# Sequential redesign of a minibinder against a TIGR03067 domain-containing protein

The target was a TIGR03067 domain-containing protein from Planctomycetota, and the binder was a 66-residue minibinder.

Target sequence: MLTKTLWFGPLFCLALAQPANDDKAKKDLERMQGTWTMHVLEVDGKDLPADKIQGTLLIVKKDDYRTKVKDKLLPGFRIKLDPSKNPKTIDMIQTMPDGTEKTVKGIYTFENNTFKLARGLTAEQERPNQFATWPNTSYFVVTWKKKS

Starting binder sequence: MSEEEILYEFIELIRKNPELRYKAYIAYAVSSGQTADFDNPKSVDLELLKDVYEELKDDVEEVKKQ

A model of the two together, with the target as the first chain:
């Protein structure tokens, strides 16, 4: 019965979707590599003053996402990207001092030499659906600018 | 009070005071790039919390007056 061939359709579609998504995730992760400067940090509808964000760097190496503040490289996140979503999603996995893991749910986008990330302040918050914040919502949007 | 005792008292104030808790989550995220779980004090990095405490000293004193 030719329906066995058509039955492979869902399996075939799944296999095709997986390689395409893996390639897009690898390309986005590659584009995220390197050192970035904090250009804008918006929290709850307001941009932080420049003196609060000056000198803050992001360093991405493979899936390691770490902030450098005042020449100190801080503990970071392990990141996982899913560019098949709209907006594209980023999961930021943090190992806490007591050894437990928390996942902060975010979204990301690239625009020229910038990279934007939106997330909640805590791991318990829902993934945001936009690159904007509102008062008293405990979300932030960071805009990273490629260094050099 | 020892520095460690002060920081654990600060966590307790954070847990009991919604406005202080909100400001502490922001300050922690901005100063360290990390997230905190103030409902689990043992999971909080006390070295990073020191910077948050210094930033929020006035807010802590205001809460204590209440």
């Amino acid at each position: 019965m030719l329906t066995k061939t058509l039955w492979f359709g869902p399996l075939f579609c799944l296999a095709l979707a997986q390689p395409a998504n893996d390639d897009k995730a690898k390309k986005d992760l590659e584009r995220m590599q390197g050192t970035w400067t904090m250009h804008v940090l918006e929290v709850d509808g307001k941009d932080l003053p420049a003196d609060k964000i000056q000198g803050t760097l992001l360093i991405v190496k493979k899936d390691d996402y770490r902030t450098k503040v005042k020449d100190k490289l801080l503990p970071g996140f392990r990141i996982k990207l899913d560019p098949s979503k709209n907006p594209k999603t980023i999961d930021m996995i943090q190992t806490m001092p007591d050894g437990t893991e928390k996942t902060v749910k975010g979204i990301y986008t690239f625009e020229n030499n910038t990279f934007k990330l939106a997330r909640g302040l805590t791991a318990e918050q829902e993934r945001p659906n936009q690159f904007a914040t509102w008062p008293n919502t405990s979300y932030f949007v960071v805009t990273w600018k490629k260094k050099s | 009070m020892s520095e460690e005792e002060i920081l654990y008292e600060f966590i307790e104030l954070i847990r009991k005071n919604p406005e202080l808790r909100y400001k502490a989550y922001i300050a922690y995220a901005v100063s360290s790039g990390q997230t905190a779980d103030f409902d689990n004090p043992k999971s909080v990095d006390l070295e990073l919390l020191k910077d948050v405490y210094e930033e929020l000293k006035d807010d802590v004193e205001e809460v204590k007056k209440q």

All structures were modelled and every binding outcome was a prediction drawn from a modelled interface; nothing here was measured.

## A36->L with L48->I

The first variant changed two binder residues of the starting design, which served as the first template. A36, in a loop, made only slight contact with the target's M96, and L48, in helix 3, made equally slight contact with the target's L74. A36->L with L48->I, binder against the target: a predicted regression from the template, and a large one. The variant had no reliable modelled pose, so its contacts could not be read and the drop could not be assigned to either mutation. The starting design remained the template.

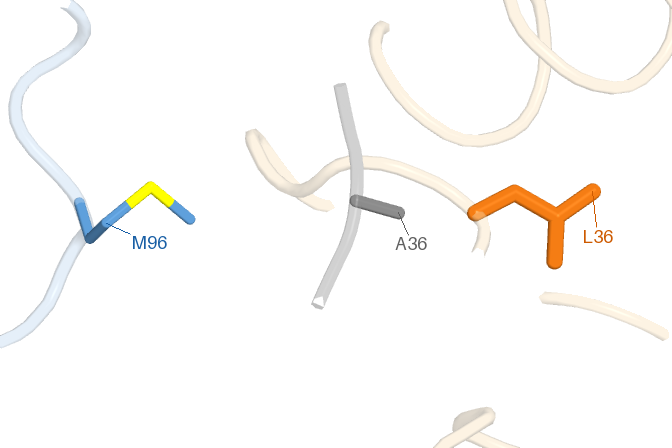
A36->L in close-up beside the target's M96, with the old side chain in gray, the new one in orange and the target in blue. Throughout, dashed lines are the polar contacts of just the one model drawn; some don't hold up in repeat predictions, and the text doesn't count them.

## Q34->E with S43->D

Both mutations fell in binder loops. The side chain of Q34 hydrogen-bonded to the backbone of the target's P75 and to Q94, and packed against both residues. S43 packed against the target's M96. It seemed that the Q34->E, S43->D variant would bind the target much less strongly than the template. Again the model settled on no dependable pose. Each mutation introduced a negative charge where the template showed no positively charged target partner, which may have contributed. The template was unchanged.

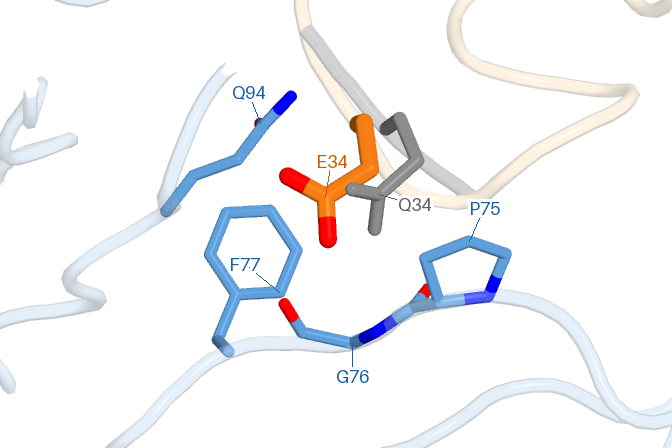
Q34->E laid onto the earlier design's pose, near the target's P75, G76, F77 and Q94.

## Y22->H with Q34->F

Y22, in helix 2 of the binder, hydrogen-bonded to the target's D44 and packed against D44 and S138. Q34 held the P75 and Q94 contacts already described. Y22->H with Q34->F in the binder was predicted to strengthen binding to the target. H22 hydrogen-bonded to both D44 and S138. F34 gave up the glutamine's hydrogen bonds but packed against P75, G76, F77 and Q94. A nonpolar aromatic ring probably suited the proline and phenylalanine there, although the two mutations were not separated. This variant became the template.

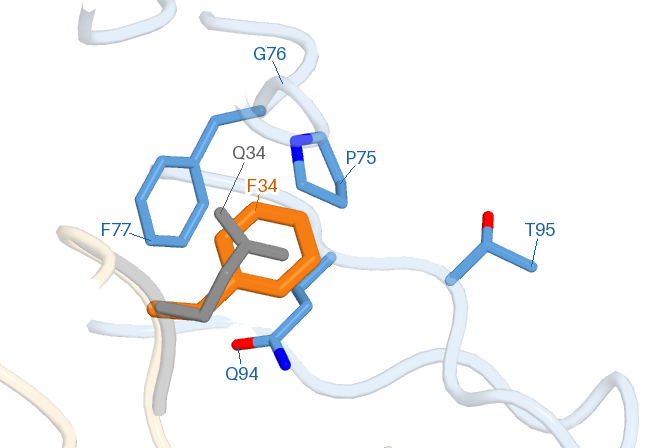
Q34->F in close-up with the target's P75, G76, F77, Q94 and T95.

## Y25->W with A36->S

Y25, in helix 2, packed against the target's L121 and T122, while A36 had no steady target contact. With Y25->W and A36->S installed, the binder was expected to prove inferior to the template. W25 reached V43, L121 and F140 of the target, and S36 still touched nothing steadily. The pose shifted, however: F34 lost G76 and F77, and N40 lost its hydrogen bond to the target's D98. The larger tryptophan may have gained its contacts at the expense of those in the loops. The template was kept.

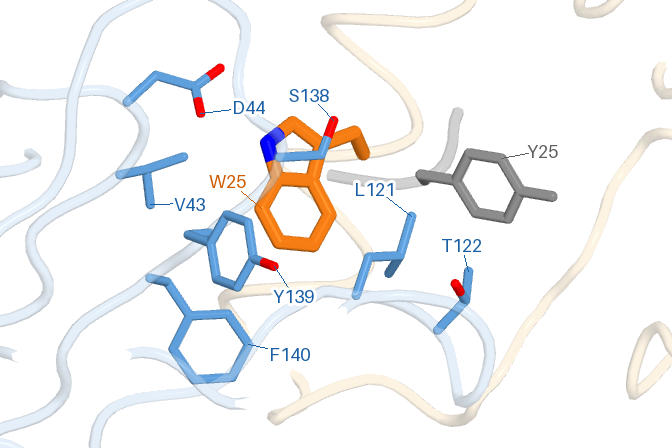
Y25->W in close-up with the target's V43, D44, L121, T122, S138, Y139 and F140.

## G33->W with D37->I

The backbone of G33 hydrogen-bonded to the target's R119. D37, in the same binder loop, formed a salt bridge with K102 and packed against it, though it also lay near the like-charged E124. The model had G33->W with D37->I weakening the interface with the target severely. No trustworthy pose emerged. Isoleucine carries no charge and could not have kept the salt bridge with K102, a likely part of the loss, but the share due to tryptophan at position 33 remained unknown. The template stood.

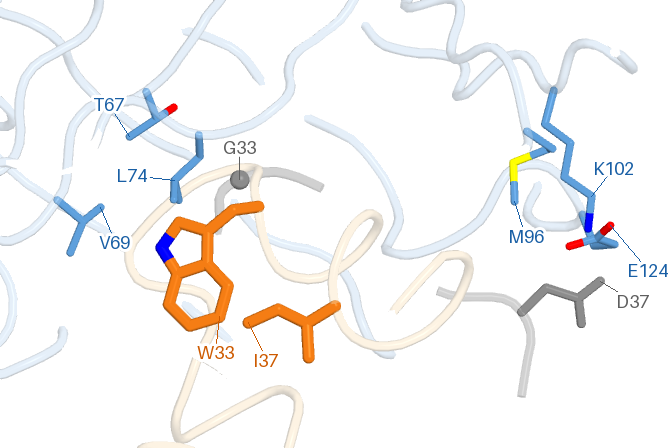
G33->W and D37->I in close-up with the target's T67, V69, L74, M96, K102 and E124.

## V30->S with L48->K

V30, in helix 2, packed against L41 and L48 of the target. The binder's own L48, in helix 3, lay lightly against the target's L74. V30->S with L48->K, binder against the target: a large predicted regression from the template. The modelled pose was too uncertain to interpret. Both mutations replaced a nonpolar side chain beside target leucines with a polar or charged one, a plausible cause of the loss. The template carried over unchanged.

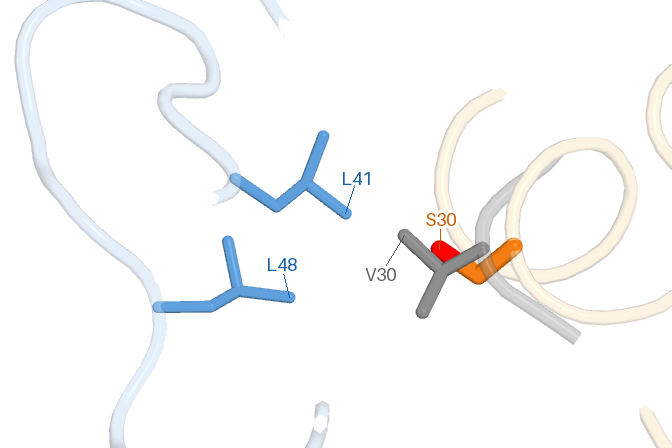
V30->S laid onto the earlier design's pose, near the target's L41 and L48.

## I26->K with T35->V

In the template, I26 of helix 2 packed against the target's V43. T35, in a loop, hydrogen-bonded through its backbone to Q94 and through its side chain to the backbone of L121, and packed against V104 and T122. It seemed that the I26->K, T35->V variant would bind the target more strongly than the template. K26 packed against V43 and L121 and formed a salt bridge with D44. V35 kept the backbone hydrogen bond and the packing but lost the side-chain bond to L121. Elsewhere, A29 gained packing on L121, Y25 lost it, and V30 lost the target's L48. The new opposite-charge pairing with D44 probably helped, although T35->V was never tested apart from it. This variant became the template.

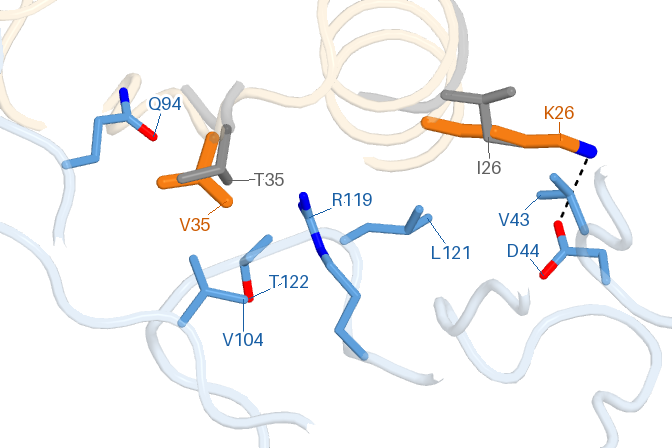
I26->K and T35->V in close-up with the target's V43, D44, Q94, V104, R119, L121 and T122.

## V35->Y with S43->F

V35 held the backbone hydrogen bond to Q94 and packed against V104 and T122, and S43 packed against M96. V35->Y with S43->F in the binder was predicted to weaken binding to the target greatly. The contacts could not be read, for want of a reliable pose. Both mutations put a much larger aromatic side chain into a loop, and the bulk may have been poorly accommodated at one site or both. The template was retained.

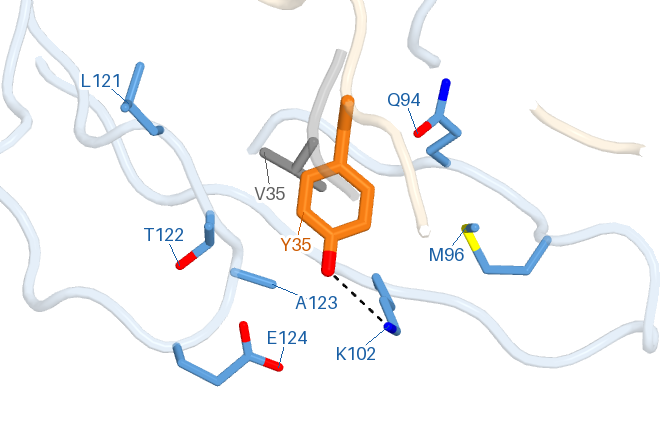
V35->Y in close-up with the target's Q94, M96, K102, L121, T122, A123 and E124.

## I14->A with H22->K

I14, in helix 1, had no steady contact with the target. H22 hydrogen-bonded to D44 and S138 and packed against S138. With I14->A and H22->K installed, the binder was expected to prove superior to the template. A14 still made no steady contact, and K22 retained only a light touch on S138. The one gain elsewhere was packing of V35 on the target's K102. These contacts do not explain the improvement, and neither mutation could be credited alone. The variant became the template.

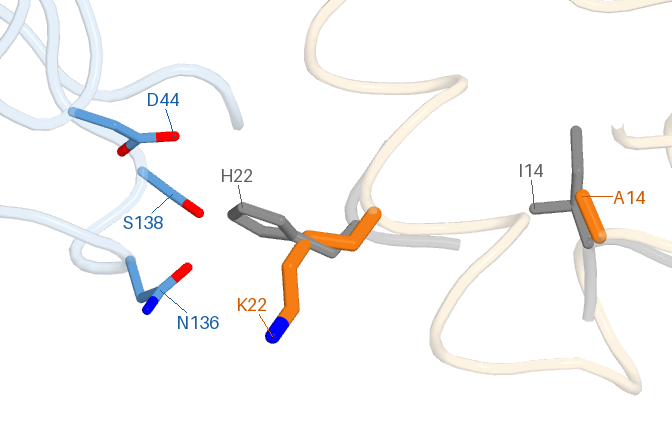
H22->K and I14->A in close-up with the target's D44, N136 and S138.

## D37->N with L48->M

D37 packed against the target's K102 and formed a salt bridge with it, while the binder's L48 lay lightly against L74. The model had D37->N with L48->M weakening the interface with the target severely. N37 hydrogen-bonded to Q94 instead, and M48 packed against V69. In a shifted pose, V35 gained L121 and D45 gained a salt bridge with K72, but K26 and A29 lost L121 and G33 lost its backbone bond to R119. Neutral asparagine could not replace the salt bridge with K102, which probably mattered. The template was unchanged.

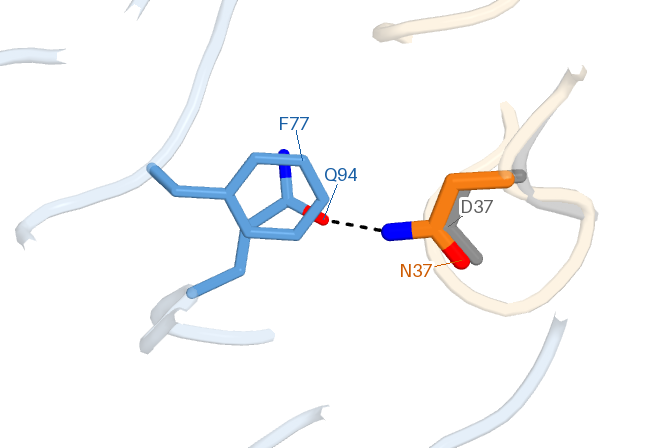
D37->N with the old binder laid onto the new pose, near the target's F77 and Q94.

## F34->D with D37->N

F34 packed against P75, G76, F77 and Q94, and D37 still held K102. F34->D with D37->N, binder against the target: another large predicted regression from the template. D34 packed only against V69, and N37 again bonded to Q94. The pose shifted; A29 exchanged L121 for F140, S43 gained P75, and D45 gained a salt bridge with K72, while K26 lost L121 and G33 lost R119. A charged side chain was probably a poor substitute for phenylalanine's nonpolar packing, though D37->N clouded the comparison. The template stayed.

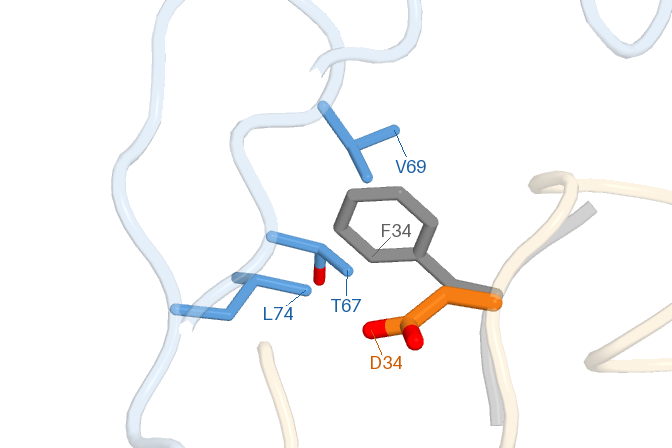
F34->D with the old binder laid onto the new pose, near the target's T67, V69 and L74.

## S31->F with F34->W

S31, in helix 2, touched the target's V69 and L74 lightly, and F34 kept its four packing partners. It seemed that the S31->F, F34->W variant would bind the target much less strongly than the template. F31 made the same light contacts. W34 hydrogen-bonded to the backbone of P75 and packed against P75, Q94 and P97, but lost G76 and F77. V30 exchanged V43 for L41, and D37 came near the like-charged E124. The larger ring at position 34 may have fitted less well, but S31->F could not be excluded as a cause. The template remained in place.

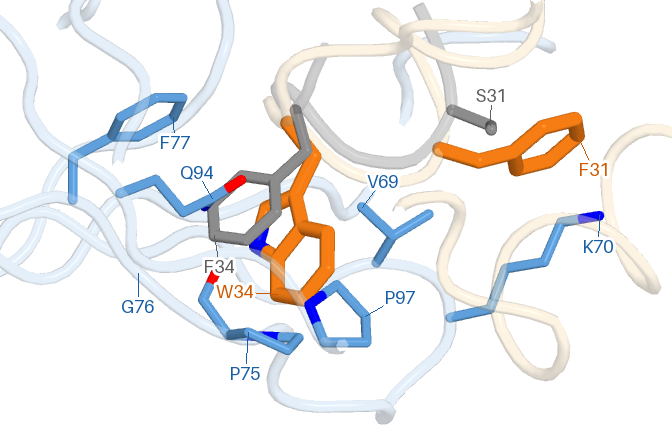
F34->W and S31->F in close-up with the target's V69, K70, P75, G76, F77, Q94 and P97.

## K42->A

K42, in a loop, touched the target's P97 and D98 lightly. K42->A in the binder was predicted to weaken binding to the target greatly. A42 kept only the light touch on P97. S32 gained a backbone hydrogen bond to T67, D37 packed on M96 and N40 on P97, but Y25 lost T122, A29 lost L121 and V35 lost K102. Losing a positive charge near D98 may have contributed, yet the contacts do not fully explain so large a drop. The template was kept.

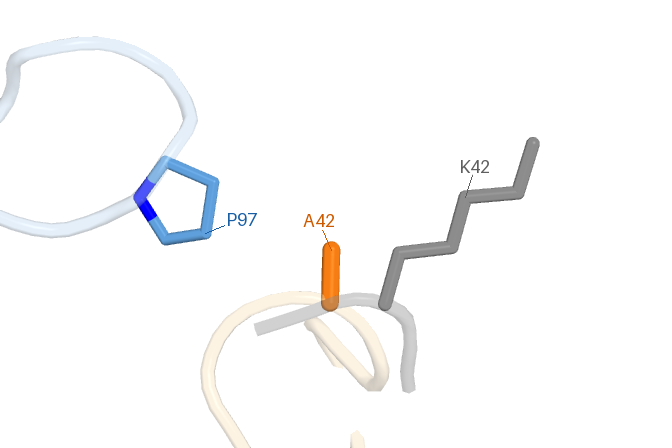
K42->A with the old binder laid onto the new pose, near the target's P97.

## S32->L

S32, in helix 2, lay lightly against the target's T67 and L74. With S32->L installed, the binder was expected to prove far inferior to the template. L32 packed against L74, K26 packed on D44 and V35 on F77. In exchange, F34 lost G76 and D37 lost its packing on K102. The added bulk may have disturbed these neighbours, though the contacts alone hardly account for the size of the drop. The template did not change.

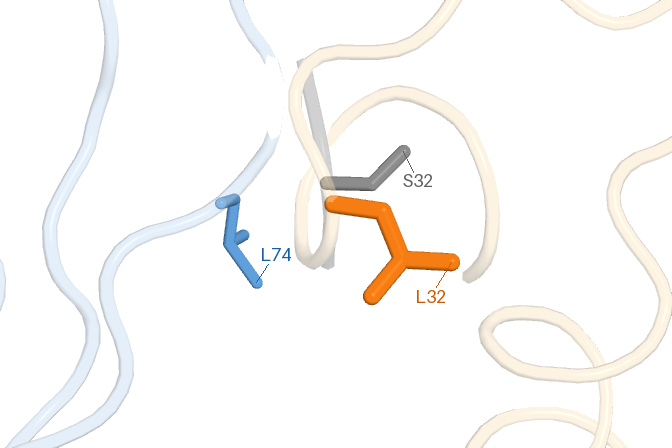
S32->L in close-up with the target's L74.

## F34->L

F34 still packed against P75, G76, F77 and Q94. The model had F34->L strengthening the interface with the target. L34 packed against the same four residues, and the only recorded loss was V35's packing on K102. Leucine is smaller than phenylalanine but also nonpolar, and may have fitted this site better; the contacts themselves do not show why. This variant became the template.

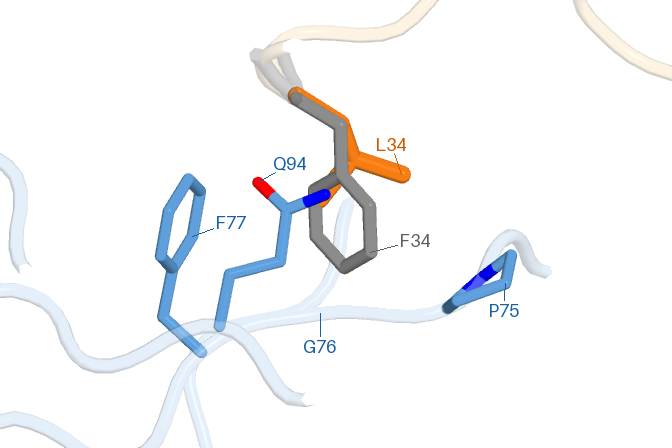
F34->L in close-up with the target's P75, G76, F77 and Q94.

## L34->V with V44->F

L34 held those same four target residues, and V44, in a loop, touched P97 lightly. L34->V with V44->F, binder against the target: a large predicted regression from the template. V34 packed only against L74, and F44 had no steady contact. V35 exchanged V104 and T122 for F77 and K102, D37 lost its packing on K102, and D45 gained a salt bridge with K72. The shorter valine probably could not replace leucine's packing, though V44->F may have shared the blame. The template therefore remained the F34->L variant.

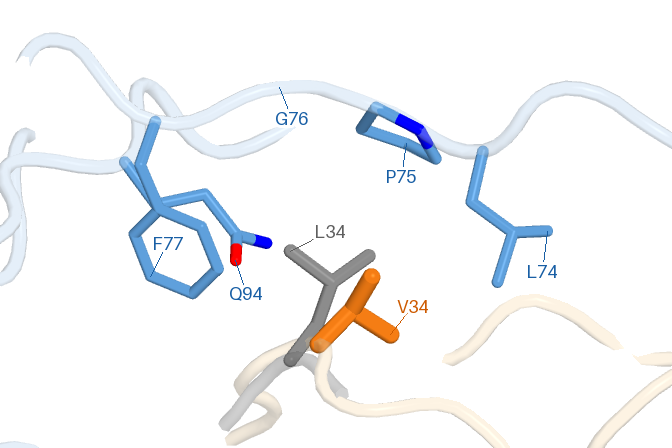
L34->V in close-up with the target's L74, P75, G76, F77 and Q94.

## The final design

The best design overall was the F34->L variant, predicted to bind far better than the starting design. It differed from the start by I14->A, Y22->K, I26->K, Q34->L and T35->V.

Final binder sequence: MSEEEILYEFIELARKNPELRKKAYKAYAVSSGLVADFDNPKSVDLELLKDVYEELKDDVEEVKKQ

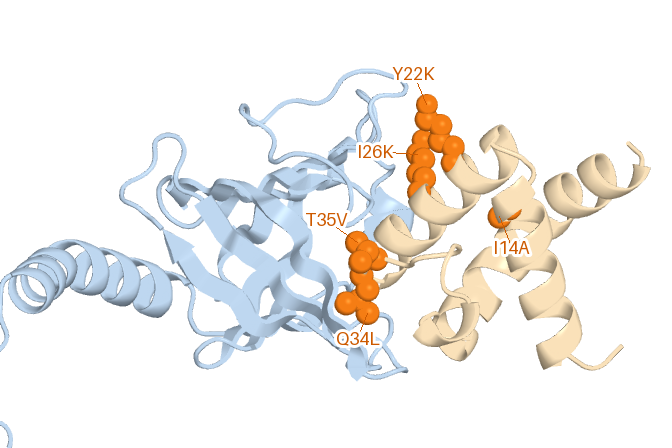
The whole final complex, with the target in pale blue, the binder in pale orange and the side chains that differ from the start as orange spheres.

## What this target wants from a binder

The predictions favored a nonpolar side chain of moderate size at binder position 34, against the target's P75, G76, F77 and Q94. Phenylalanine and then leucine were carried forward there; glutamate, aspartate, tryptophan and valine all appeared in much weaker variants, though each had a companion mutation.

In helix 2, they favored lysine at position 26, paired with D44 and packed on V43 and L121. Valine at position 30 and tyrosine at position 25 were best left in place, as the variants that changed them fared worse. Position 22 was more permissive: tyrosine, histidine and lysine each served in a template.

In the loops, aspartate at position 37 appeared important for its salt bridge with K102, since all three variants that replaced it were predicted to be much weaker, always alongside another mutation. Valine at position 35 combined packing on V104 and T122 with a backbone bond to Q94, and glycine at position 33 offered its backbone to R119. The clearest warnings concerned K42->A and S32->L, each tested alone and each predicted to be strongly harmful. More tentatively, the predictions advised against added charge or bulk at position 43, and against replacing leucine at position 48.